Researcher: The target is the large ribosomal subunit protein uL22 from Myxococcota, possibly as a single domain. The binder covers a patch where helices offer leucines, valine, glycine and histidine, while nearby loops add lysines, serine, methionine, proline and a glutamate. So the surface is greasy in the middle, with positive charge around it. The two starting sequences are these.

Target, uL22: MQARALVRGISMSPRKMRVVANLVRNKSVEHAVGLLDLMPKKAAGIISKAIKSAAANAEERSGGDASIDQLRIHTIAVDGGSIAKRWMPRSMGRANRINHRTSHLTVVVTDDE
Starting nanobody: QVQLVESGGGLVQAGGSLRLSCAASRSTVIPLLLGWYRQAPGKQRELVADILSNGAIEYADSVKGRFTIARDNAKNTAYLQMNSLKPEDTAVYYCNAIIQGRGIQQLWGQGTQVTVSS

Folding the sequences together gives this model.
């Protein structure tokens, strides 16, 4: 059984997100969350929340039979989102020249079945 | 430059014991994670055990009850006590560490051969 969480429009570059995502790939959910919660990084918080969301979805789909200690990370993937141009209000009088990278995060957890 | 210094491997008879150690040398911070992976010839590297700085431990199913991991944060060192060794435990054992300094670093040791003869 597998369950998924998708987080779109993360205001962080895919490269920064992947550095942290790669550290927890193929770990148990409980251990991955434990590791991420020790990190004082924005990316770790976002990924930990996404893992917890996927785990909650797994518990719901299993009717409560899947517990966090039985789940492991099957897939954790970071994709590039759209490039957002930062808009400046008319009162500032000039166009925004800065490209803003976004990310999409996909987490799939499984109970080994 | 943080380096992982590994020791404790060797040749042992089945049923015997070995103790591996891995020190995160020159680390100014306590590693978030210390542990071991192993790789037998022709196989993929697999987790053996790891331990977080808060004491949380994960073991591979194949070693539960036989192997024990512990860490000494004052020395930035982890120890893997391997009891009741089997020929299937023969592999190169690689220390693994995750360290939060200015950025996140994942480090690997050069590997320690463990050979269990029947």
């Amino acid at each position: 059984m597998q369950a998924r969480a998708l987080v779109r429009g993360i205001s962080m570059s895919p490269r920064k997100m992947r550095v942290v995502a790669n550290l927890v790939r193929n770990k148990s959910v409980e251990h991955a969350v434990g590791l991420l919660d020790l990190m004082p990084k924005k990316a770790a918080g976002i990924i930990s929340k996404a893992i917890k969301s996927a785990a909650a979805n797994a518990e719901e789909r299993s009717g409560g039979d899947a517990s966090i200690d039985q789940l492991r990370i099957h897939t954790i993937a970071v994709d590039g989102g759209s490039i957002a141009k930062r808009w400046m209000p008319r009162s500032m009088g000039r166009a925004n020249r800065i490209n803003h990278r976004t990310s999409h995060l996909t987490v799939v957890v499984t109970d080994d079945e | 430059q943080v380096q992982l210094v590994e020791s404790g491997g060797g040749l042992v008879q089945a049923g015997g014991s070995l103790r591996l150690s891995c020190a995160a040398s020159r680390s100014t911070v306590i590693p978030l994670l210390l542990g071991w992976y192993r790789q037998a010839p022709g196989k993929q590297r697999e987790l053996v055990a790891d331990i977080l700085s808060n004491g949380a431990i994960e073991y591979a199913d194949s070693v539960k009850g036989r192997f024990t991991i512990a860490r000494d944060n004052a020395k930035n060192t982890a120890y893997l006590q391997m009891n009741s060794l089997k020929p299937e435990d023969t592999a190169v054992y690689y220390c693994n560490a995750i360290i939060q300094g200015r950025g996140i670093q994942q480090l690997w040791g050069q590997g320690t051969q463990v050979t269990v003869s029947s």

How does the starting binder sit on that patch?

Modeller: Everything here is computed: the structures are predictions, the verdicts on binding are read from them, and no experiment has tested either. Numbering simply counts along each chain. In the starting model, the binder's Leu32 and Leu33 (CDR1) and Leu52 (CDR2) cover the target's Leu35, with Leu52 also reaching His31, Gly34 and Leu38. Binder Asp50 forms a salt bridge with target Lys27 and a hydrogen bond to His31. From CDR3, Ile98, Ile104 and Gln106 meet target Leu23, and Gln100 meets Pro40. This design is the first reference.

Researcher: Start with A56G in CDR2. Ala56 only grazes the target's His31. Suppose this replacement were introduced; what would happen to binding?

Modeller: Probably little change, by the predictions. Gly56 grazes His31 just as lightly. Losing one small methyl group at the margin of the interface presumably costs little. The reference keeps Ala56.

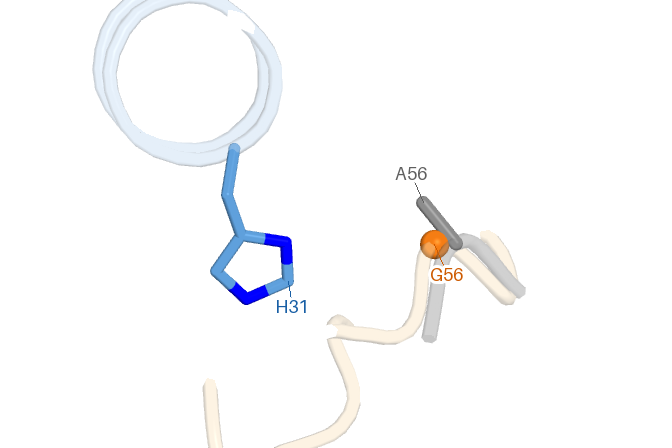
Replacement A56G beside the target's His31, with the old side chain in gray, the new one in orange and the target in blue. Here and below, any dashes link polar atoms that lie close in one sampled model; a bond that most other predictions lack is treated as absent in the text.

Researcher: The next candidate combines L32F in CDR1 with I98L and Q106L in CDR3. Leu32 lies against target Leu35 and Met39, while Ile98 and Gln106 both touch Leu23. Does it bind less or more avidly than the reference?

Modeller: Less avidly, as predicted. Phe32 shifts to target Leu38, Met39 and Pro40, and Leu98 spans Leu23 and Leu35, but Leu106 finds no lasting partner. Gln100 also loses Pro40, and Ile104 loses Leu23. The weakened CDR3 contacts may explain the drop, though three replacements arrive together and none can be singled out. The reference is unchanged.

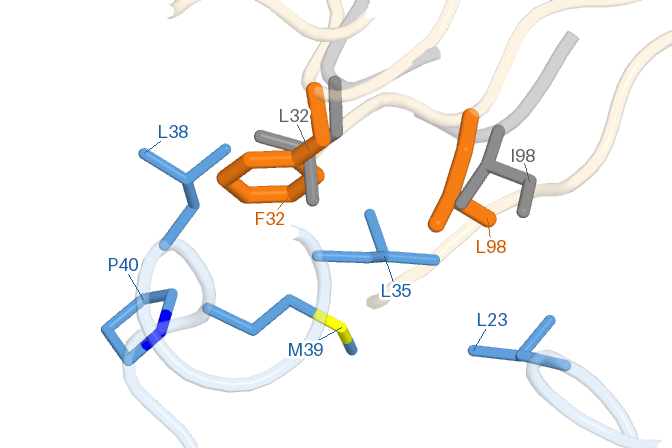
Replacements L32F and I98L near target residues Leu23, Leu35, Leu38, Met39 and Pro40.

Researcher: Now N54T alone, in CDR2. Asn54 rests against target Leu38. Is this candidate predicted to be an improvement on the reference?

Modeller: Yes, an improvement. Thr54 keeps the contact with Leu38, and binder Leu32 now reaches that leucine too. The hydrogen bond from Glu58 to target Ser28 is absent from this model. A likely reason for the gain is that threonine's methyl group suits a leucine better than asparagine's polar amide. N54T is carried forward into the reference.

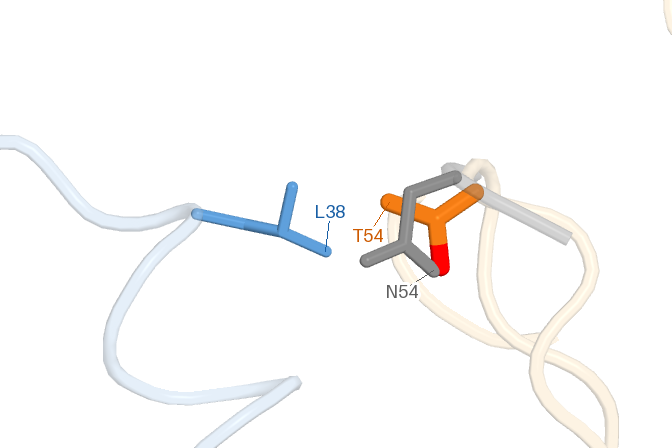
Replacement N54T facing the target's Leu38.

Researcher: With Thr54 in place, take E58L in CDR2 together with I98V and Q100V in CDR3. In the reference model, Glu58 hydrogen-bonds to the backbone of target Ser28, touches His31 and pairs with the charge of Arg72. Ile98 meets Leu23, and Gln100 meets Pro40. Is the result a better or a worse binder?

Modeller: A better binder, according to the predictions. Leu58 gives up the polar contacts and lies against target Lys27 and His31. Val98 stays on Leu23, Val100 covers Met39 as well as Pro40, and the backbone of Arg102 gains a hydrogen bond to Lys41. The extra nonpolar contact may outweigh the lost salt bridge, but the three replacements can't be separated. All three join the reference.

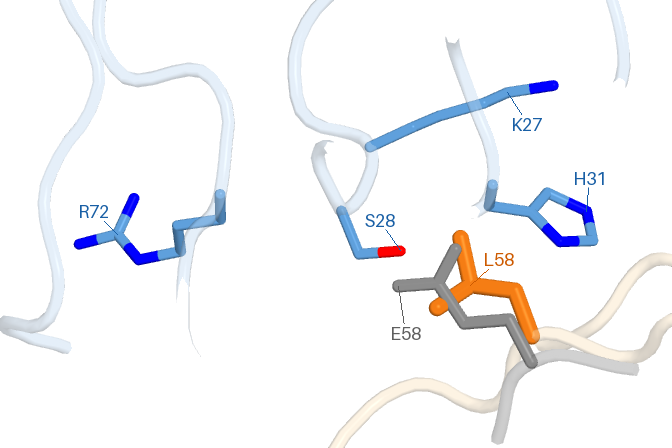
Replacement E58L among target residues Lys27, Ser28, His31 and Arg72.

Researcher: V100L follows, in CDR3. Val100 touches target Met39 and Pro40. True or false: relative to the reference, V100L would favor binding.

Modeller: False; predicted binding would be essentially unaffected. Leu100 holds on to Pro40 but not Met39, and the backbone hydrogen bond from Arg102 to Lys41 disappears. One modest nonpolar side chain appears to serve about as well as another here. Val100 stays in the reference.

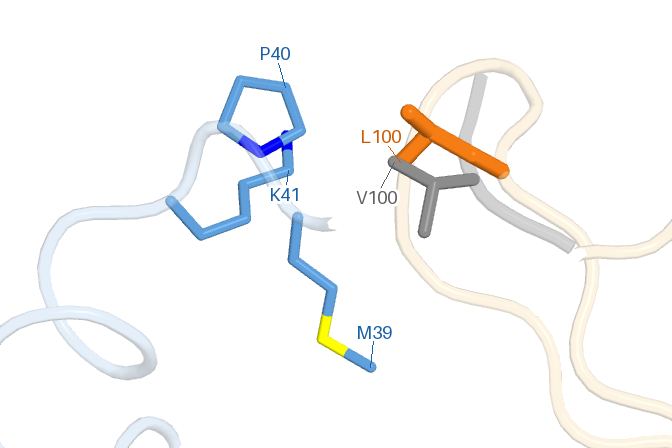
Replacement V100L near target residues Met39, Pro40 and Lys41.

Researcher: Next is D50N, in CDR2. Asp50 makes the salt bridge with target Lys27 and the hydrogen bond to His31. Suppose asparagine took its place; what would happen?

Modeller: Binding would probably weaken a great deal. The model doesn't settle on a trustworthy placement for Asn50, so no new contacts can be claimed. Asparagine is close to aspartate in size but carries no charge, so the likely loss is the attraction to Lys27. Asp50 remains in the reference.

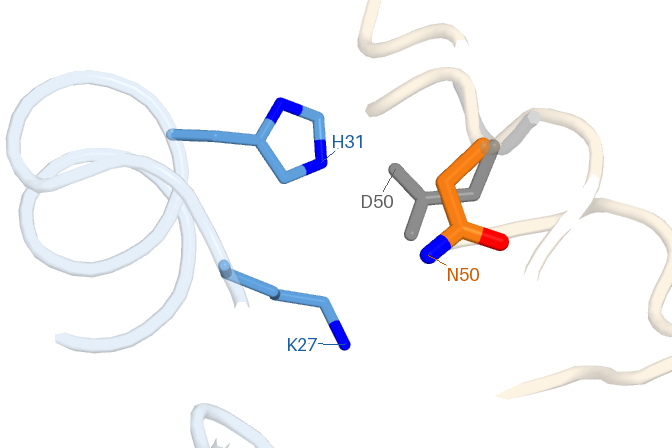
Replacement D50N beside target residues Lys27 and His31.

Researcher: Another triple: T54M and L58H in CDR2, with G103I in CDR3. Thr54 touches target Leu38, Leu58 touches Lys27 and His31, and Gly103 just brushes Lys41. Less or more avid than the reference?

Modeller: Far less avid, by prediction. Met54 still meets Leu38, His58 keeps only His31, and Ile103 merely brushes Lys41. Binder Leu52 loses His31 and Gly34, although Leu32 gains Leu35 and the backbone of Gly101 gains a hydrogen bond to Lys41. The weaker hold of Leu52 may matter most, but the blame can't be divided among the three. The reference stands.

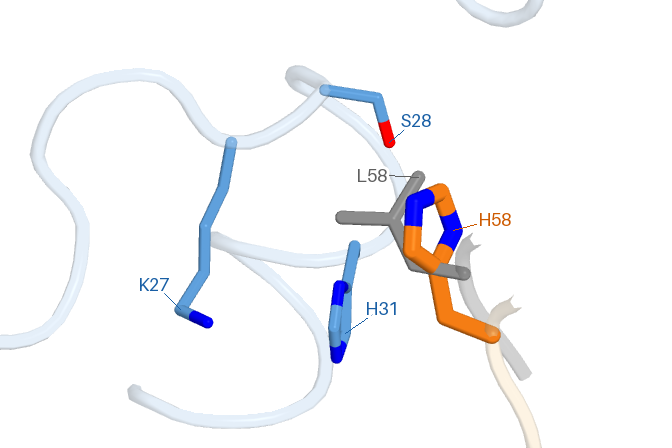
Replacement L58H near target residues Lys27, Ser28 and His31.

Researcher: The following candidate joins T54N and L58F in CDR2 with V100Q in CDR3. The old residues touch target Leu38 (Thr54), Lys27 and His31 (Leu58), and Met39 and Pro40 (Val100). Is it an improvement?

Modeller: No, a large step backward in the predictions. Asn54 now only skims Leu38, Phe58 turns to Glu30 and His31, and Gln100 keeps just Pro40. Leu32 loses Leu38, Leu52 loses His31, and the Arg102 backbone bond to Lys41 goes. Tyr37 gains a hydrogen bond to Lys27 and Asp50 touches His31, evidently without compensating. Thinner nonpolar contact is a plausible cause, shared among the three replacements. None is kept.

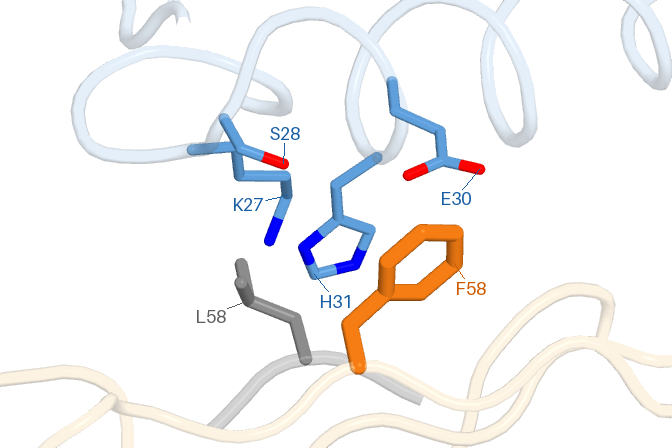
Replacement L58F among target residues Lys27, Ser28, Glu30 and His31.

Researcher: T54A tests position 54 by itself. Thr54 rests on target Leu38. Does alanine make a better or a worse binder?

Modeller: A worse binder, as predicted. Ala54 scarcely reaches Leu38. Alanine is smaller than threonine, so the simplest inference is lost contact with that leucine. Thr54 stays.

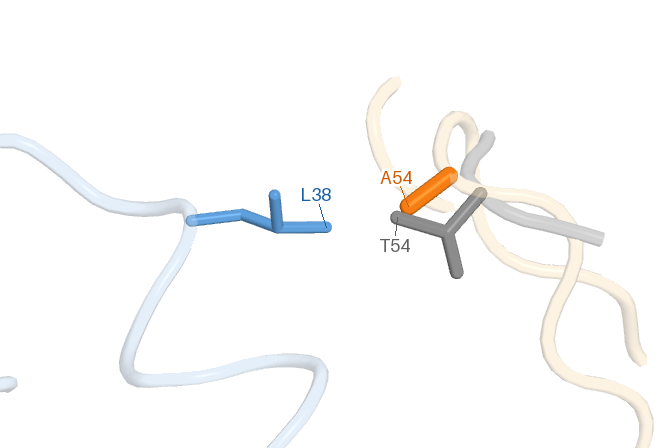
Replacement T54A opposite the target's Leu38.

Researcher: L52F is also a lone CDR2 replacement. Leu52 covers target His31, Gly34 and Leu35. True or false: it would favor binding relative to the reference.

Modeller: False; it would strongly disfavor binding, on the computed evidence. Phe52 touches Gly34, Leu35 and Leu38 but leaves His31. Around it, Asp50 loses its salt bridge with Lys27, Leu58 loses Lys27 and Val100 loses Pro40. Leu32 gains Leu35, Leu47 gains His31, and Tyr37 gains a hydrogen bond to Lys27. The bulkier ring probably disturbs its neighbors, including the charge pair. Leu52 is retained.

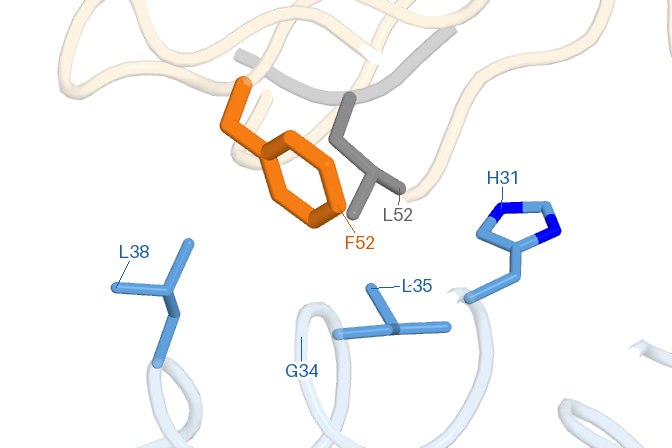
Replacement L52F against target residues His31, Gly34, Leu35 and Leu38.

Researcher: Consider D50E and L52G in CDR2 plus V98K in CDR3. Asp50 holds target Lys27 and His31, Leu52 covers His31, Gly34 and Leu35, and Val98 sits on Leu23. Suppose all three were introduced?

Modeller: Binding would probably weaken greatly. None of the three new residues has a dependable position in the model, so their contacts can't be read. Glycine removes leucine's whole side chain, and lysine puts a charge where valine met a leucine; either could hurt. Glutamate keeps the charge but is longer, and its own effect is hidden in the mixture. The reference is unchanged.

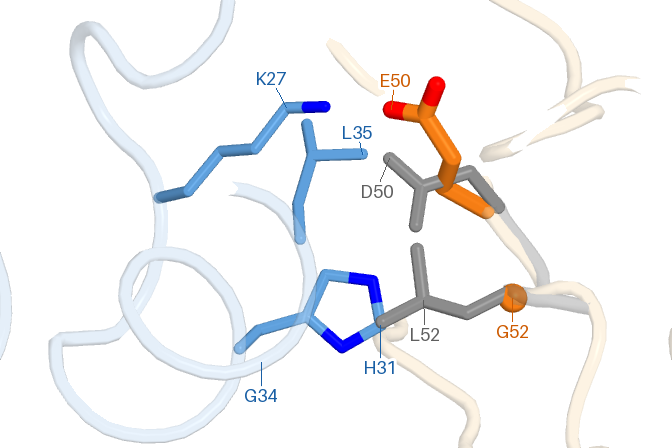
Replacements D50E and L52G, laid onto the earlier design's pose, near target residues Lys27, His31, Gly34 and Leu35.

Researcher: L32F returns, this time alone. In the current reference, Leu32 of CDR1 touches target Leu38. Is the variant less or more avid?

Modeller: Much less avid, by prediction. Phe32 actually touches more of the target: Leu38, Met39 and Pro40. Asp50 also gains contact with His31, while Val100 loses Pro40. The contact list doesn't account for so large a drop; the ring's extra bulk is a possible cause, no more. Leu32 stays.

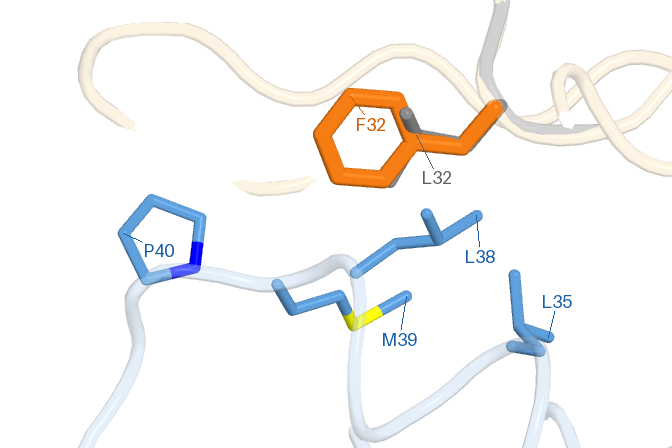
Replacement L32F near target residues Leu35, Leu38, Met39 and Pro40.

Researcher: Three CDR3 replacements come next: V98I, G101L and G103D. Val98 meets target Leu23, while Gly101 and Gly103 only skim Lys41. Is this predicted to be an improvement?

Modeller: No, roughly equal. Ile98 stays on Leu23, Leu101 has no lasting contact and Asp103 still just skims Lys41. Ile104 gains Leu23. Isoleucine and valine are similar greasy side chains, which fits the small net effect, though opposing effects could be canceling. The reference keeps Val98, Gly101 and Gly103.

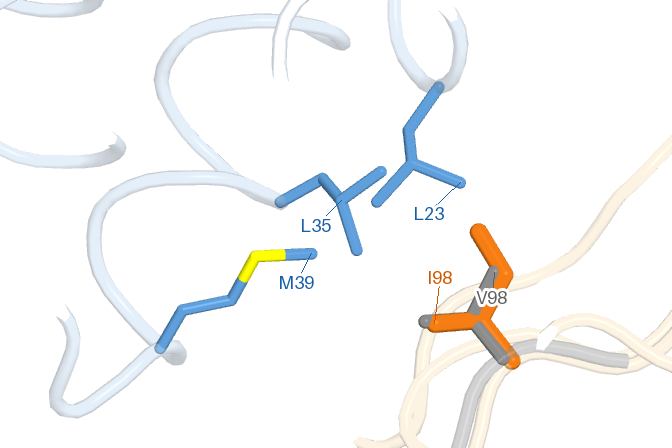
Replacement V98I near target residues Leu23, Leu35 and Met39.

Researcher: L52V makes a smaller change at position 52 in CDR2. Leu52 covers target His31, Gly34 and Leu35. Better or worse?

Modeller: A worse binder, the predictions say. Val52 reaches only Leu35. Leu32 gains Leu35, but Val100 loses Pro40 and Gln106 loses Leu23. Valine is shorter than leucine, so it probably covers too little of the helix. Leu52 remains.

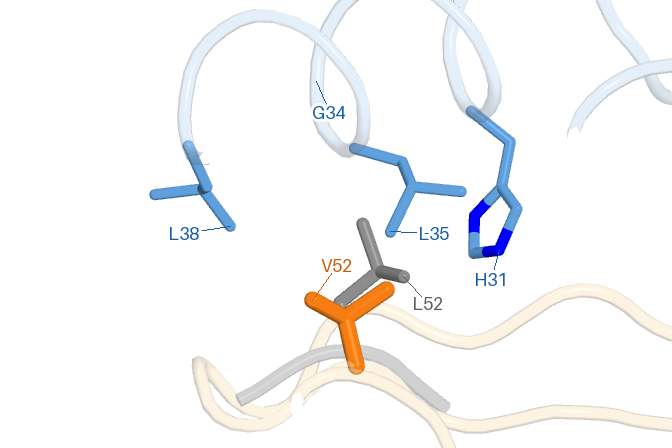
Replacement L52V facing target residues His31, Gly34, Leu35 and Leu38.

Researcher: D50N reappears, now with V100T and G103E in CDR3. Asp50 bonds to target Lys27 and His31, Val100 touches Met39 and Pro40, and Gly103 grazes Lys41. True or false: the set would favor binding.

Modeller: False; it would disfavor binding by a wide margin, as modelled. Asn50 touches His31 without the salt bridge, Thr100 has no stable partner, and Glu103 only grazes Lys41. Loss of the charge at position 50 is the likeliest contributor, since D50N alone also fared far worse. The other two remain unresolved. Nothing is carried forward.

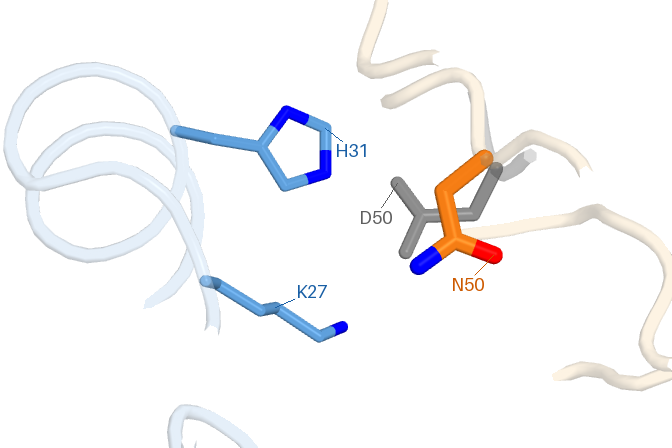
Replacement D50N beside target residues Lys27 and His31.

Researcher: L33F, in CDR1, changes the leucine that rests on target Leu35. Suppose it were introduced; what would happen?

Modeller: Binding would probably weaken severely. Phe33 still meets Leu35, Leu32 gains Leu35 and Asp50 gains His31, while Gln106 loses Leu23. These contacts don't explain the size of the loss. Phenylalanine's greater bulk may be hard to accommodate, but that is only an inference. Leu33 stays.

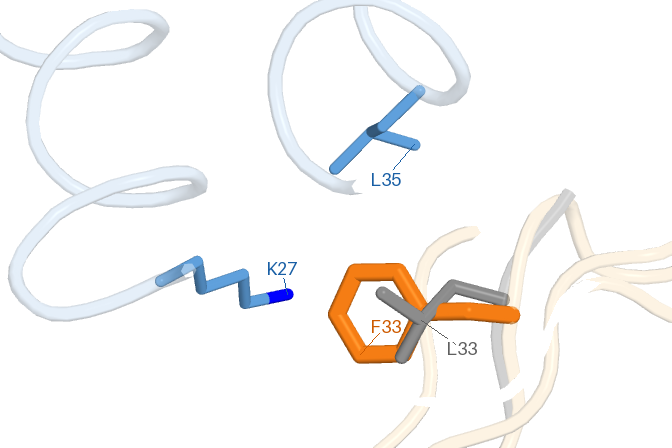
Replacement L33F near target residues Lys27 and Leu35.

Researcher: Another CDR3 set is V98I, V100Q and G103D. Val98 touches target Leu23, Val100 touches Met39 and Pro40, and Gly103 brushes Lys41. Less or more avid?

Modeller: About equally avid, by prediction. Ile98 covers Leu23 and Leu35, Gln100 keeps Pro40, and Asp103 forms a salt bridge with Lys41. Against that, Gln100 gives up Met39 and the Arg102 backbone bond to Lys41 is lost. Gains and losses may roughly balance. The reference is unchanged.

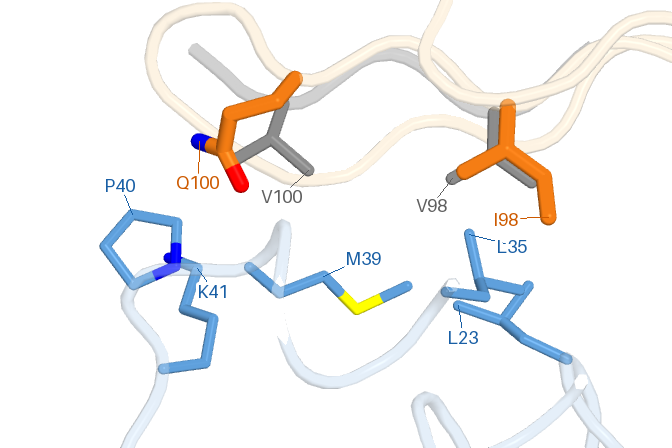
Replacements V98I and V100Q near target residues Leu23, Leu35, Met39, Pro40 and Lys41.

Researcher: The next candidate has L52T and T54Y in CDR2, with I104L in CDR3. Leu52 covers target His31, Gly34 and Leu35; Thr54 touches Leu38; Ile104 touches Val19, Met39 and Lys41. An improvement on the reference?

Modeller: No, a large step backward, as predicted. None of the new side chains can be placed with confidence, so there are no contacts to interpret. Swapping Leu52 for the smaller, more polar threonine is a reasonable suspect, but the three aren't separated. The reference keeps all its residues.

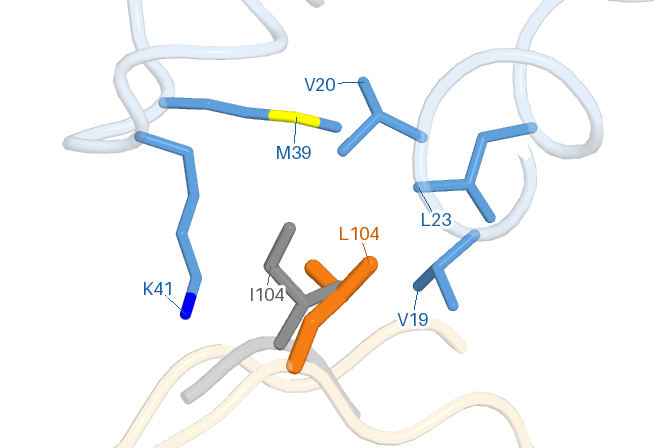
Replacement I104L near target residues Val19, Val20, Leu23, Met39 and Lys41.

Researcher: Now L32I in CDR1 with G101L and G103D in CDR3. Leu32 touches target Leu38, and the two glycines barely meet Lys41. Better or worse than the reference?

Modeller: A better binder, by prediction. Ile32 touches Leu35, Leu38 and Met39, and Asp103 forms a salt bridge with Lys41. Leu101 has no lasting contact. The broader nonpolar contact and the new charge pair may both help. G101L and G103D made no clear difference when paired with V98I, which points toward L32I without proving it. All three enter the reference.

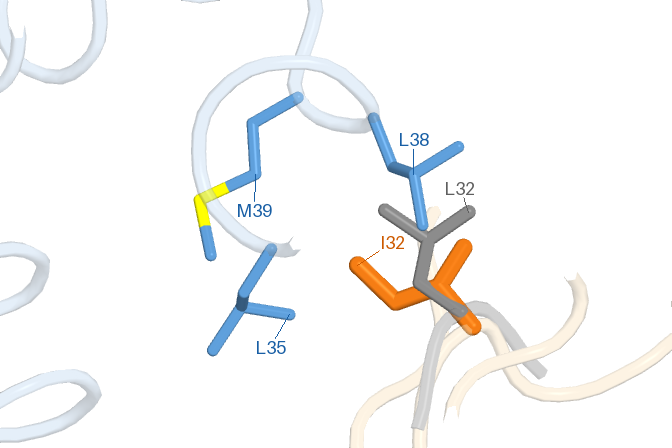
Replacement L32I near target residues Leu35, Leu38 and Met39.

Researcher: Which design stands at the end, and how does it compare with the start?

Modeller: This last candidate is the overall best, predicted to be far better than the starting design. It carries L32I, N54T, E58L, I98V, Q100V, G101L and G103D.

Final nanobody: QVQLVESGGGLVQAGGSLRLSCAASRSTVIPILLGWYRQAPGKQRELVADILSTGAILYADSVKGRFTIARDNAKNTAYLQMNSLKPEDTAVYYCNAVIVLRDIQQLWGQGTQVTVSS

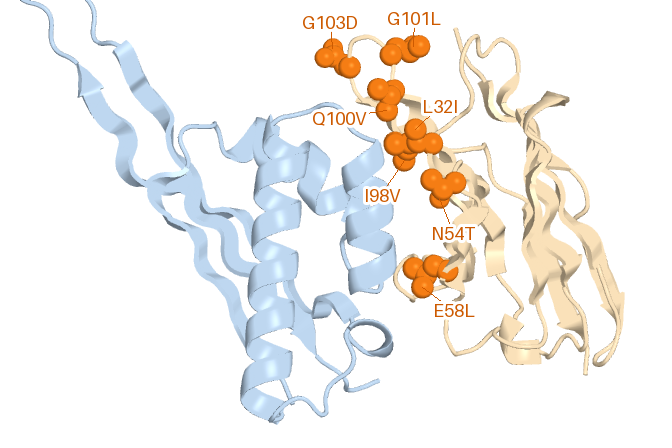
The whole final complex, with the target in pale blue, the binder in pale orange and the side chains that differ from the start as orange spheres.

Researcher: What does this target want from a binder?

Modeller: The predictions favor a snug nonpolar center with a well-placed negative charge beside it. Position 50 should stay aspartate, facing target Lys27 and His31: asparagine fails even alone, and glutamate appears only in a failed mixture. Position 52 wants leucine over His31, Gly34, Leu35 and Leu38; valine and phenylalanine each do worse alone.

Position 54 favors threonine against Leu38, ahead of asparagine and alanine in single replacements. Leucine at 33 should not become phenylalanine, and neither should leucine at 32. Isoleucine at 32 looks promising, though it was never isolated. Leucine at 58 is likewise supported only as part of a set; histidine and phenylalanine there appear only in losing sets.

In CDR3, position 98 suits valine or isoleucine near Leu23, while lysine is a doubtful choice. Position 100 is more forgiving: valine and leucine are about equal, and glutamine appears in one set that holds level. Aspartate at 103 can pair with Lys41, but its separate value is unsettled. Above all, avoid removing the charge at 50, trimming the leucine at 52, or forcing aromatic rings into positions 32, 33 and 52.